Engineer: One residue stands out at this site: a tyrosine on a target helix, with leucines and a glutamate further along the same helix. The target is a DUF458 domain-containing protein, and the binder is an 86-residue minibinder.
Target sequence: MLKNNTIRTFNNAIISSNDFINRVKELNEEGLDIYIGTDSQVIKEKISIVTCVCFYKKGIKKNQIFYIKKRVPAKRYPTLRSRILFEAYTALEMALEMDPYINGKLTVHLDIGSDPIKCKTAKFEKELRMLVGSQGFGCEIKPNSWASSSIADKFTKS
Starting binder: MRRRERRRRNVRELLSFLERFAEESGLRFTIRSPNLAVTIRNPDGAVVLQRFLRRFADLNPDDEQFQETAALIRRLLEEGVEELRR

Modelled complex:
Amino acid sequence: MLKNNTIRTFNNAIISSNDFINRVKELNEEGLDIYIGTDSQVIKEKISIVTCVCFYKKGIKKNQIFYIKKRVPAKRYPTLRSRILFEAYTALEMALEMDPYINGKLTVHLDIGSDPIKCKTAKFEKELRMLVGSQGFGCEIKPNSWASSSIADKFTKS
Amino acid sequence: MRRRERRRRNVRELLSFLERFAEESGLRFTIRSPNLAVTIRNPDGAVVLQRFLRRFADLNPDDEQFQETAALIRRLLEEGVEELRR
């Protein structure tokens, strides 16, 4: 993922994969936690998927946000279920690539709700939590999944 | 049997099941290292199953958690096939 895609800062500056890895090590050593959020949108015949890496710790004024935007053929993920699973898979790919360089907590955020009455995606919660948990990472969903619902969503629309 | 050896066997058995299922169902099976990234697709390219299996081996095979996760993987595969057959 990191070597084959353009990595951007919150302000859209491009950084190399090596510079990103060095920044991950620095911020993790300073005590920031890592949150990975994904969001996707179907646009014509493509799926645009954004993966955000958010460094944050309450009380530390060095939070930073990085993202990767990818496009894949929409025919690969033709259903709501397949696209939700793809979002979780993509977040895990990033988490697995970053994990060798950190000693802290890494948490995946998913843009799904827990209320089956109000959210079409709620029926997938157990499967997605098990998918993420089987790889050893934390998992949050709405309303606590700000890395996907607020941060990744910002870049998916642009 | 040592814990490490059991975990390796469990992953091999699950991989063998996924590969055999794909072959018998006319699906394309691919796997990528180092994270054992498995992708199973139908002939037109739609993804039926896509997940990482490497850290699944870190689960205790005698534990309910391992059995539940293995069952989930099989269910995800079956649901993916059913959803795309139409």
Which tyrosine is it, and what does the binder put against it?

Analyst: It is target Tyr89. Binder Phe52, on strand 3, packs against it and against target Leu92, Glu93 and Leu96, while its backbone hydrogen-bonds to target Gln135. Binder Gln50, on the same strand, also packs on Tyr89. Keep in mind that nobody has measured binding here: the structures and the outcomes are all computed.

Engineer: Start with that phenylalanine. Rank Phe52 to Pro against the incumbent, which is the starting design: which is predicted to bind the target more strongly?

Analyst: The incumbent, by a large predicted margin, so it stays. Phe52 covers the Tyr89, Leu92 and Leu96 patch with an aromatic ring. With proline the model finds no trustworthy way of docking, so there are no new contacts to read. A likely reason is that proline is smaller, not aromatic, and has no backbone N-H to offer a hydrogen bond.

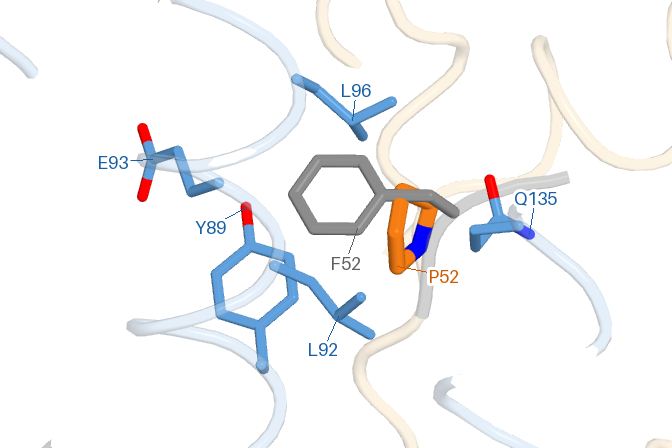
Binder Phe52 to Pro, with the old side chain in gray, the new one in orange and target Tyr89, Leu92, Glu93, Leu96 and Gln135 in blue. These views use one predicted model apiece and draw its polar contacts as dashes; the text counts only contacts that most of the models share.

Engineer: Next, two replacements together on helix 2: Leu53 to Ala and Arg55 to Met. If both were made, would predicted binding suffer?

Analyst: Yes, it is predicted to suffer badly, and the incumbent stays. Leu53 has no steady target contact. Arg55 has several: a salt bridge with target Asp99, a hydrogen bond to the backbone of Gln135, and packing on Leu96 and Gln135. The variant's pose is too uncertain to interpret. Methionine cannot pair with Asp99's charge, which may explain much of the loss, but the trial doesn't separate the two replacements.

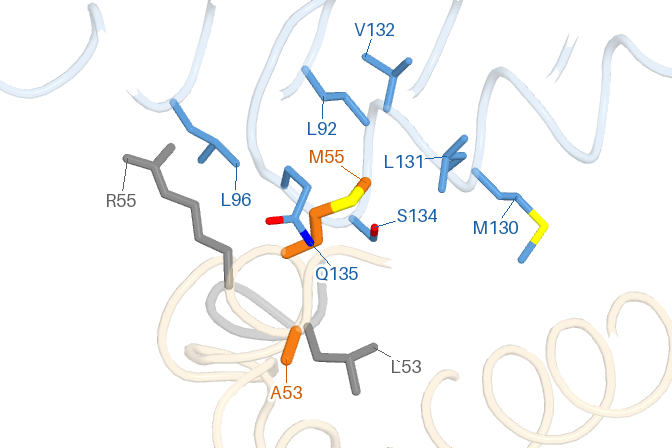
Binder Arg55 to Met and Leu53 to Ala, laid onto the earlier design's pose, near target Leu92, Leu96, Met130, Leu131, Val132, Ser134 and Gln135.

Engineer: Now helix 3, with Glu79 to Ser and Glu83 to Asp. How is binding affected?

Analyst: Positively, according to the prediction, and both replacements are carried forward. Glu79 forms a salt bridge with target Arg81 but also sits near target Glu127, a like charge. Ser79 only grazes Arg81. Asp83 keeps Glu83's hydrogen bond to target Thr79 and its packing on Thr79 and Arg81, but not its salt bridge with Arg81. Relief from the repulsion at Glu127 could help, though the contact list mostly shows losses and doesn't fully account for the gain.

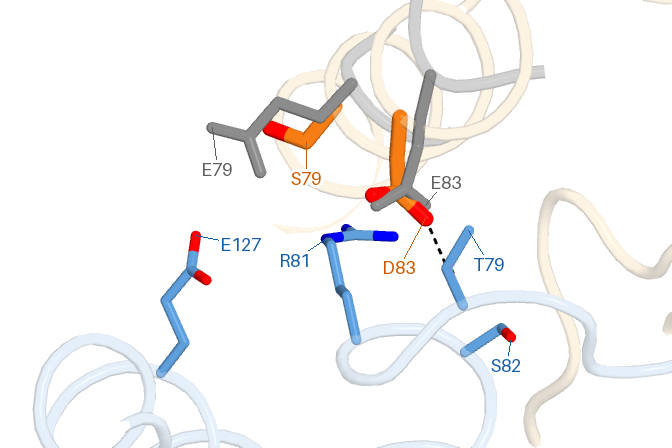
Binder Glu83 to Asp and Glu79 to Ser, near target Thr79, Arg81, Ser82 and Glu127.

Engineer: Against that new incumbent, take Ala37 to Val on strand 2 with Leu72 to Phe on helix 3. If we introduced the pair, should we expect the binder to improve?

Analyst: No, a steep decline is predicted, and neither is kept. Ala37 lies lightly against target Tyr89, and Leu72 packs on target Met130 and Leu131. Both replacements are bulkier, so crowding is a plausible cause, but the model offers no dependable pose to confirm it. Nor can we tell which replacement does the harm.

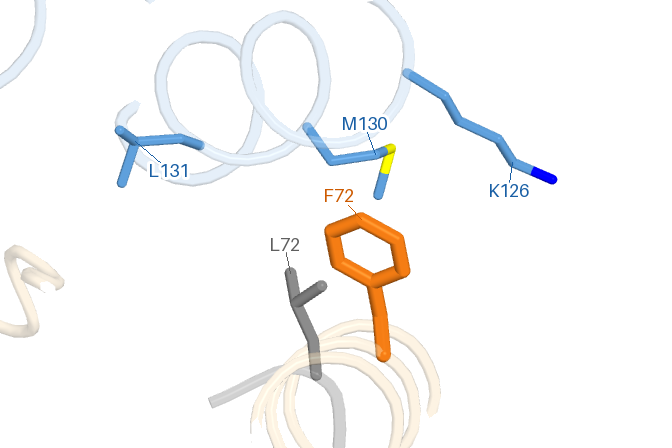
Binder Leu72 to Phe, near target Lys126, Met130 and Leu131.

Engineer: Ala37 comes up again, this time as Ala37 to Ile, alongside Ala46 to Asp in a loop. How would you characterise the impact on the bound state?

Analyst: The bound state is predicted to be strongly destabilised, so the incumbent stands. Ala46 packs on target Pro78, a nonpolar contact that a charged aspartate suits poorly. Ala37 is again exchanged for something larger beside Tyr89. Either could be responsible, and once more the predicted complex is too unsettled to show what replaces the old contacts.

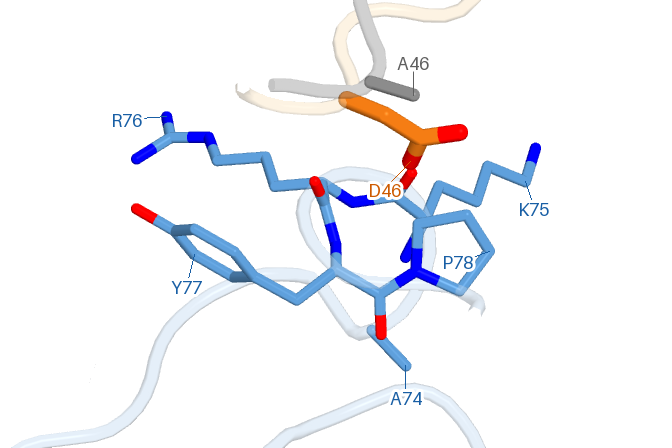
Binder Ala46 to Asp, laid onto the earlier design's pose, near target Ala74, Lys75, Arg76, Tyr77 and Pro78.

Engineer: Predict the outcome of Arg4 to Glu, on helix 1, for complex formation with the target.

Analyst: It is predicted to leave complex formation unaffected, and the replacement is not adopted. Neither arginine nor glutamate has a steady target contact here. Even a full reversal of charge probably matters little this far from the interface.

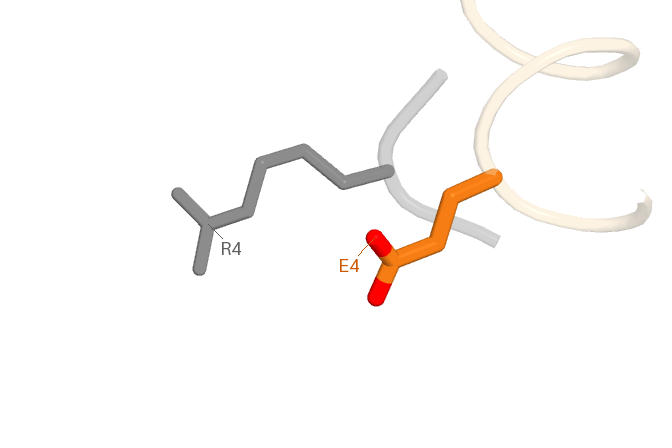
Binder Arg4 to Glu, with no target residue close enough to be drawn.

Engineer: Arg51, on strand 3, lies next to Phe52. Rank Arg51 to Val against the incumbent: which is predicted to bind more strongly?

Analyst: The valine variant, so it becomes the incumbent. In the design it replaces, Arg51 packs on target Leu131. Val51 makes only light contact with Leu131 and Tyr89, but an uncharged, nonpolar side chain probably suits those neighbours better than a charged one. Nearby, binder Leu72 picks up packing on target Glu127, while Leu76 shifts from Glu127 to Leu85. This replacement was made alone, so the predicted gain belongs to it.

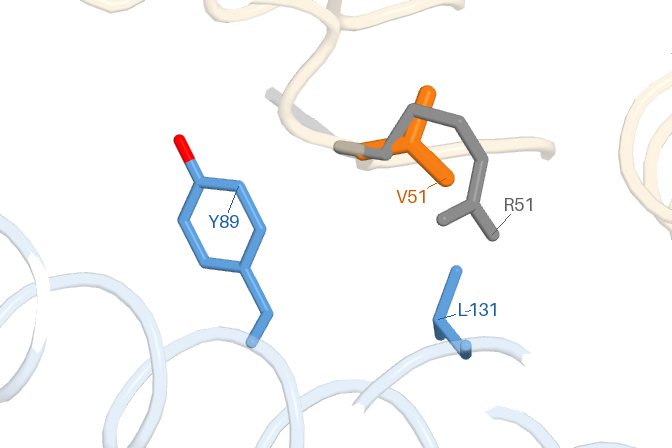
Binder Arg51 to Val, near target Tyr89 and Leu131.

Engineer: If Ile73 to Tyr were made on helix 3, would predicted binding suffer?

Analyst: No, it is expected to hold steady, and the incumbent remains. Ile73 has no steady target contact, whereas Tyr73 packs on target Leu131 and hydrogen-bonds to Gln135. Those additions look favourable, yet the prediction gives them no net credit, and the contacts don't say why.

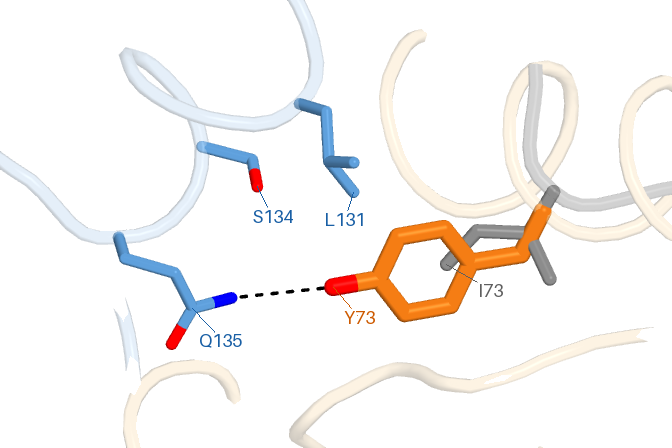
Binder Ile73 to Tyr, near target Leu131, Ser134 and Gln135.

Engineer: Two more together: Arg41 to Glu on strand 2, and Asp63 to Ser in a loop. How is binding affected?

Analyst: Positively, by prediction, and both are carried forward. Arg41 sits close to target Arg76, positive facing positive. Glu41 instead forms a salt bridge with Arg76. Position 63 has no steady target contact before or after. The switch from repulsion to attraction is the likeliest source of the gain, although Asp63 to Ser was never tried alone.

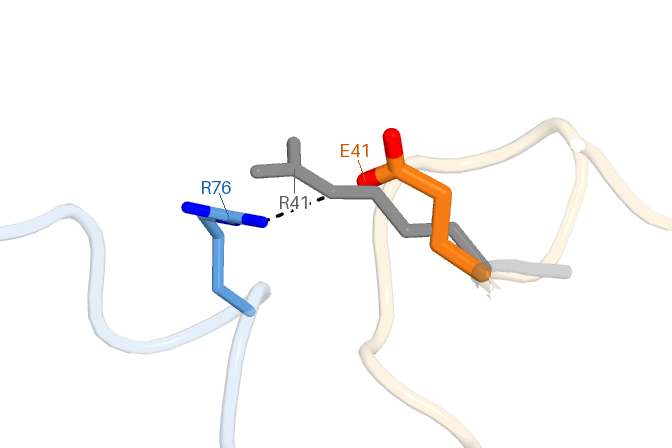
Binder Arg41 to Glu, near target Arg76.

Engineer: Back to position 55, with Arg55 to Lys. If we introduced it, should we expect the binder to improve?

Analyst: No, no meaningful change is predicted, and arginine stays. Lys55 keeps the salt bridge with target Asp99, the backbone hydrogen bond to Gln135 and the packing on Gln135, and it also packs on Leu96. It loses the side-chain hydrogen bond to Gln135's backbone. Preserving the positive charge opposite Asp99 may be why the swap is tolerated.

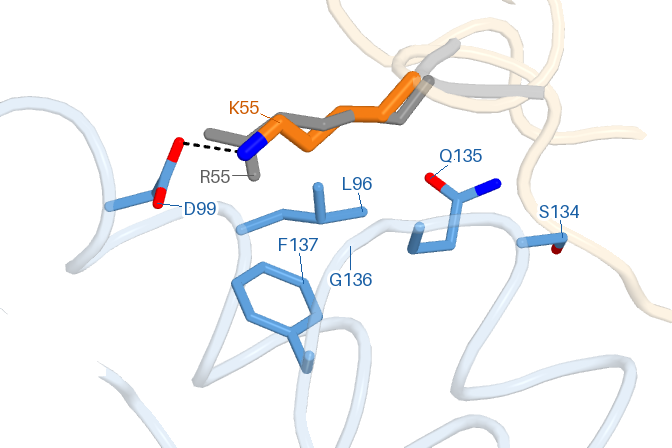
Binder Arg55 to Lys, near target Leu96, Asp99, Ser134, Gln135, Gly136 and Phe137.

Engineer: On helix 3 again, consider Ser79 to Thr with Asp83 to Tyr. How would you characterise their impact on the bound state?

Analyst: The bound state is predicted to be essentially unaltered, so Ser79 and Asp83 remain. Thr79 keeps serine's hydrogen bond to target Arg81. Tyr83 still packs on Arg81 but gives up the hydrogen bond and packing that Asp83 has with target Thr79. Evidently, neither an acid nor that particular hydrogen bond is indispensable at position 83 in the model.

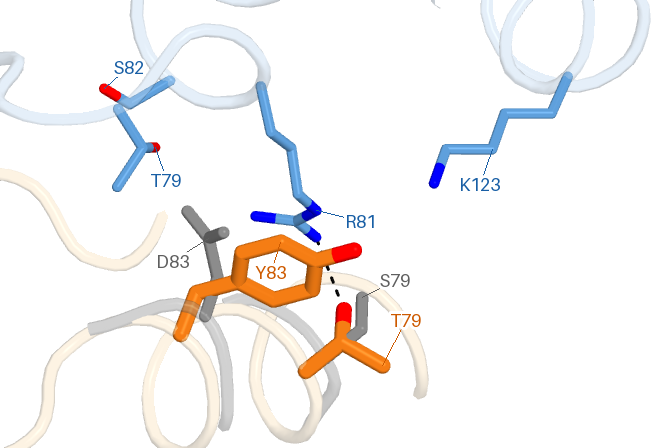
Binder Asp83 to Tyr and Ser79 to Thr, near target Thr79, Arg81, Ser82 and Lys123.

Engineer: Predict the outcome of Glu41 to Asp with Phe52 to Trp on complex formation.

Analyst: Complex formation is predicted to be unaffected, and the incumbent holds. Asp41 keeps the salt bridge with target Arg76. Trp52 keeps all of phenylalanine's contacts and adds a hydrogen bond to the backbone of Tyr89. The likely common thread is that acid replaces acid and aromatic replaces aromatic.

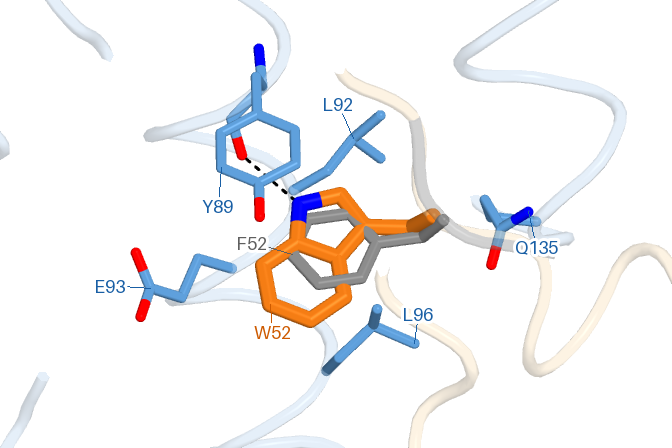
Binder Phe52 to Trp, near target Tyr89, Leu92, Glu93, Leu96 and Gln135.

Engineer: Now Arg32 to Glu on strand 1 with Leu84 to Ile on helix 3. Rank the pair against the incumbent: which is predicted to bind more strongly?

Analyst: Neither; they are predicted to be equivalent, and the pair is not adopted. Arg32 loses its hydrogen bond to target Tyr89, and Glu32 finds no steady contact in its place. Ile84 packs on target Pro78 just as Leu84 does, as expected of a similarly sized nonpolar side chain. The Arg32 contact therefore seems to contribute little.

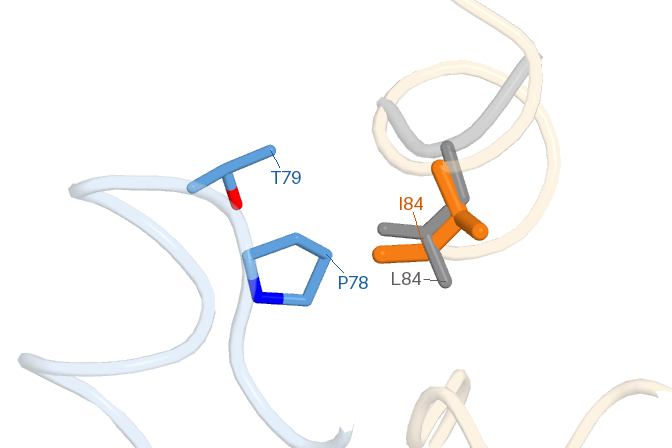
Binder Leu84 to Ile, near target Pro78 and Thr79.

Engineer: Phe56 to Gln on helix 2 and Leu76 to Gln on helix 3 put two polar side chains in place of nonpolar ones. Would predicted binding suffer?

Analyst: No, it is predicted to hold steady, and neither is kept. Phe56 meets target Ser134 backbone to backbone; Gln56 reaches Ser134's backbone and Gln135 with its side chain. Gln76 retains the backbone hydrogen bond to target Arg81, trades packing on Leu131 for packing on Glu127, and adds hydrogen bonds to Arg81 and Glu127. Elsewhere, Arg55 loses its salt bridge with Asp99, so gains and losses may roughly cancel.

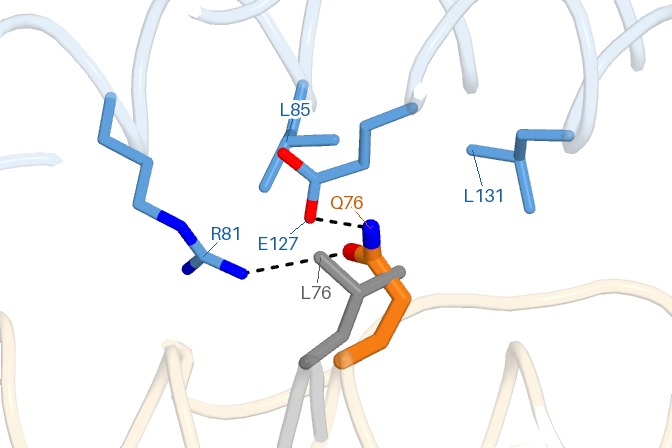
Binder Leu76 to Gln, near target Arg81, Leu85, Glu127 and Leu131.

Engineer: And Phe56 to Leu alone: how is binding affected?

Analyst: It isn't, really, as far as the prediction shows, so Phe56 stays. Leu56 loses the backbone hydrogen bond with target Ser134 and merely brushes Gln135. The phenylalanine ring has no listed target contact of its own, which may be why a smaller nonpolar side chain serves equally well.

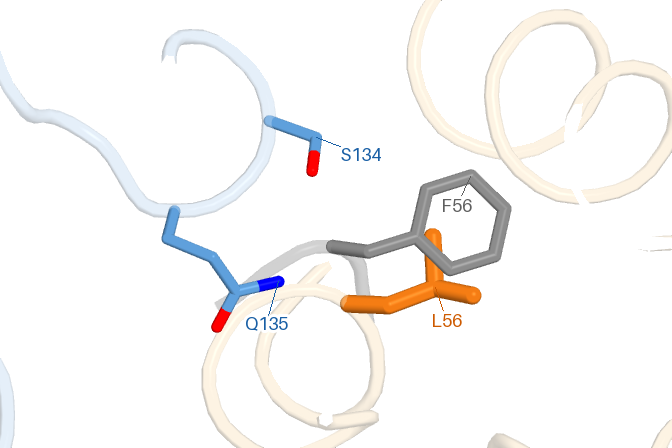
Binder Phe56 to Leu, near target Ser134 and Gln135.

Engineer: Take Gln50 to Lys on strand 3 with Leu53 to Glu on helix 2. Should we expect the binder to improve?

Analyst: No, a decline is predicted, and the incumbent stays. Gln50 hydrogen-bonds to target Tyr77 and packs on Tyr89. Lys50 keeps the packing and gains a backbone hydrogen bond to Tyr89, but loses Tyr77. Leu53 grazes target Gln135, and Glu53 has no steady contact. The lost Tyr77 hydrogen bond may contribute, but the two replacements cannot be separated.

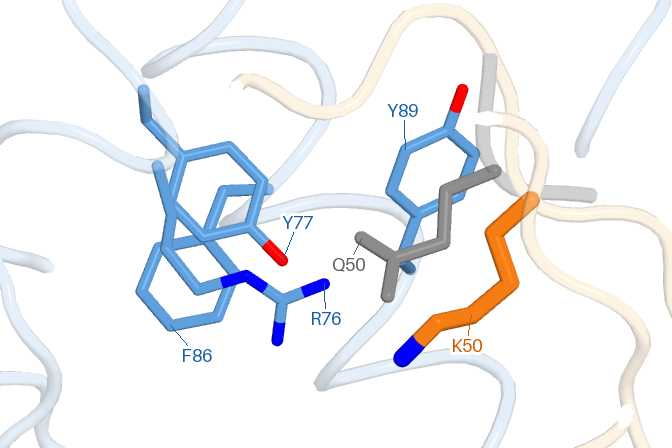
Binder Gln50 to Lys, near target Arg76, Tyr77, Phe86 and Tyr89.

Engineer: That completes the series. Which design stands at the end?

Analyst: The one carrying Glu79 to Ser, Glu83 to Asp, Arg51 to Val, Arg41 to Glu and Asp63 to Ser. It is predicted to bind far better than the starting design.
Final binder: MRRRERRRRNVRELLSFLERFAEESGLRFTIRSPNLAVTIENPDGAVVLQVFLRRFADLNPDSEQFQETAALIRRLLESGVEDLRR

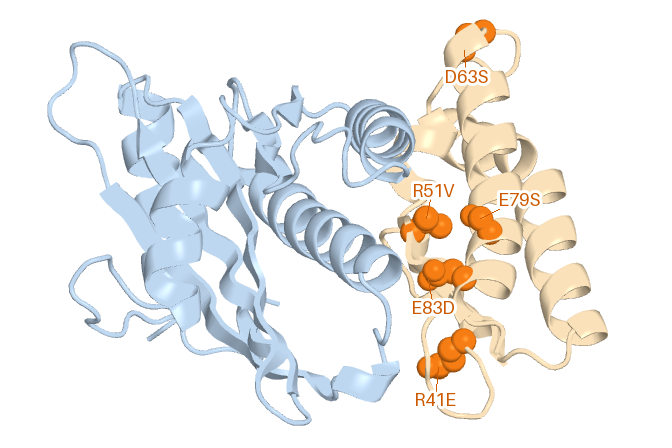
The whole final complex, with the target in pale blue, the binder in pale orange and the side chains that differ from the start as orange spheres.

Engineer: So what does this target want from a binder?

Analyst: The predictions favour a large aromatic at position 52, over target Tyr89, Leu92 and Leu96: tryptophan seems to do as well as phenylalanine, while proline fares far worse. Position 55 favours a positive charge facing Asp99, since lysine matches arginine; methionine fared badly, though alongside a change at 53. Position 41 favours an acid opposite Arg76, either glutamate or aspartate, and arginine there is best avoided. At 51, valine is preferred to arginine beside Leu131 and Tyr89.

At 79, a small hydroxyl side chain near Arg81 and Glu127 looks better than glutamate, though it was always tested together with a change at 83, where aspartate and tyrosine seem interchangeable. Near Pro78, nonpolar side chains fit at 46 and 84, and aspartate at 46 is suspect. Keeping alanine at 37, leucine at 72 and glutamine at 50 is the cautious choice, because changes there appeared only in pairs that did worse. Positions 4, 56 and 73 tolerate replacement, so they are poor places to look for gains. Above all, the predictions favour matching charge with opposite charge and keeping the nonpolar patch covered, and they warn against assuming that an extra contact improves the predicted outcome.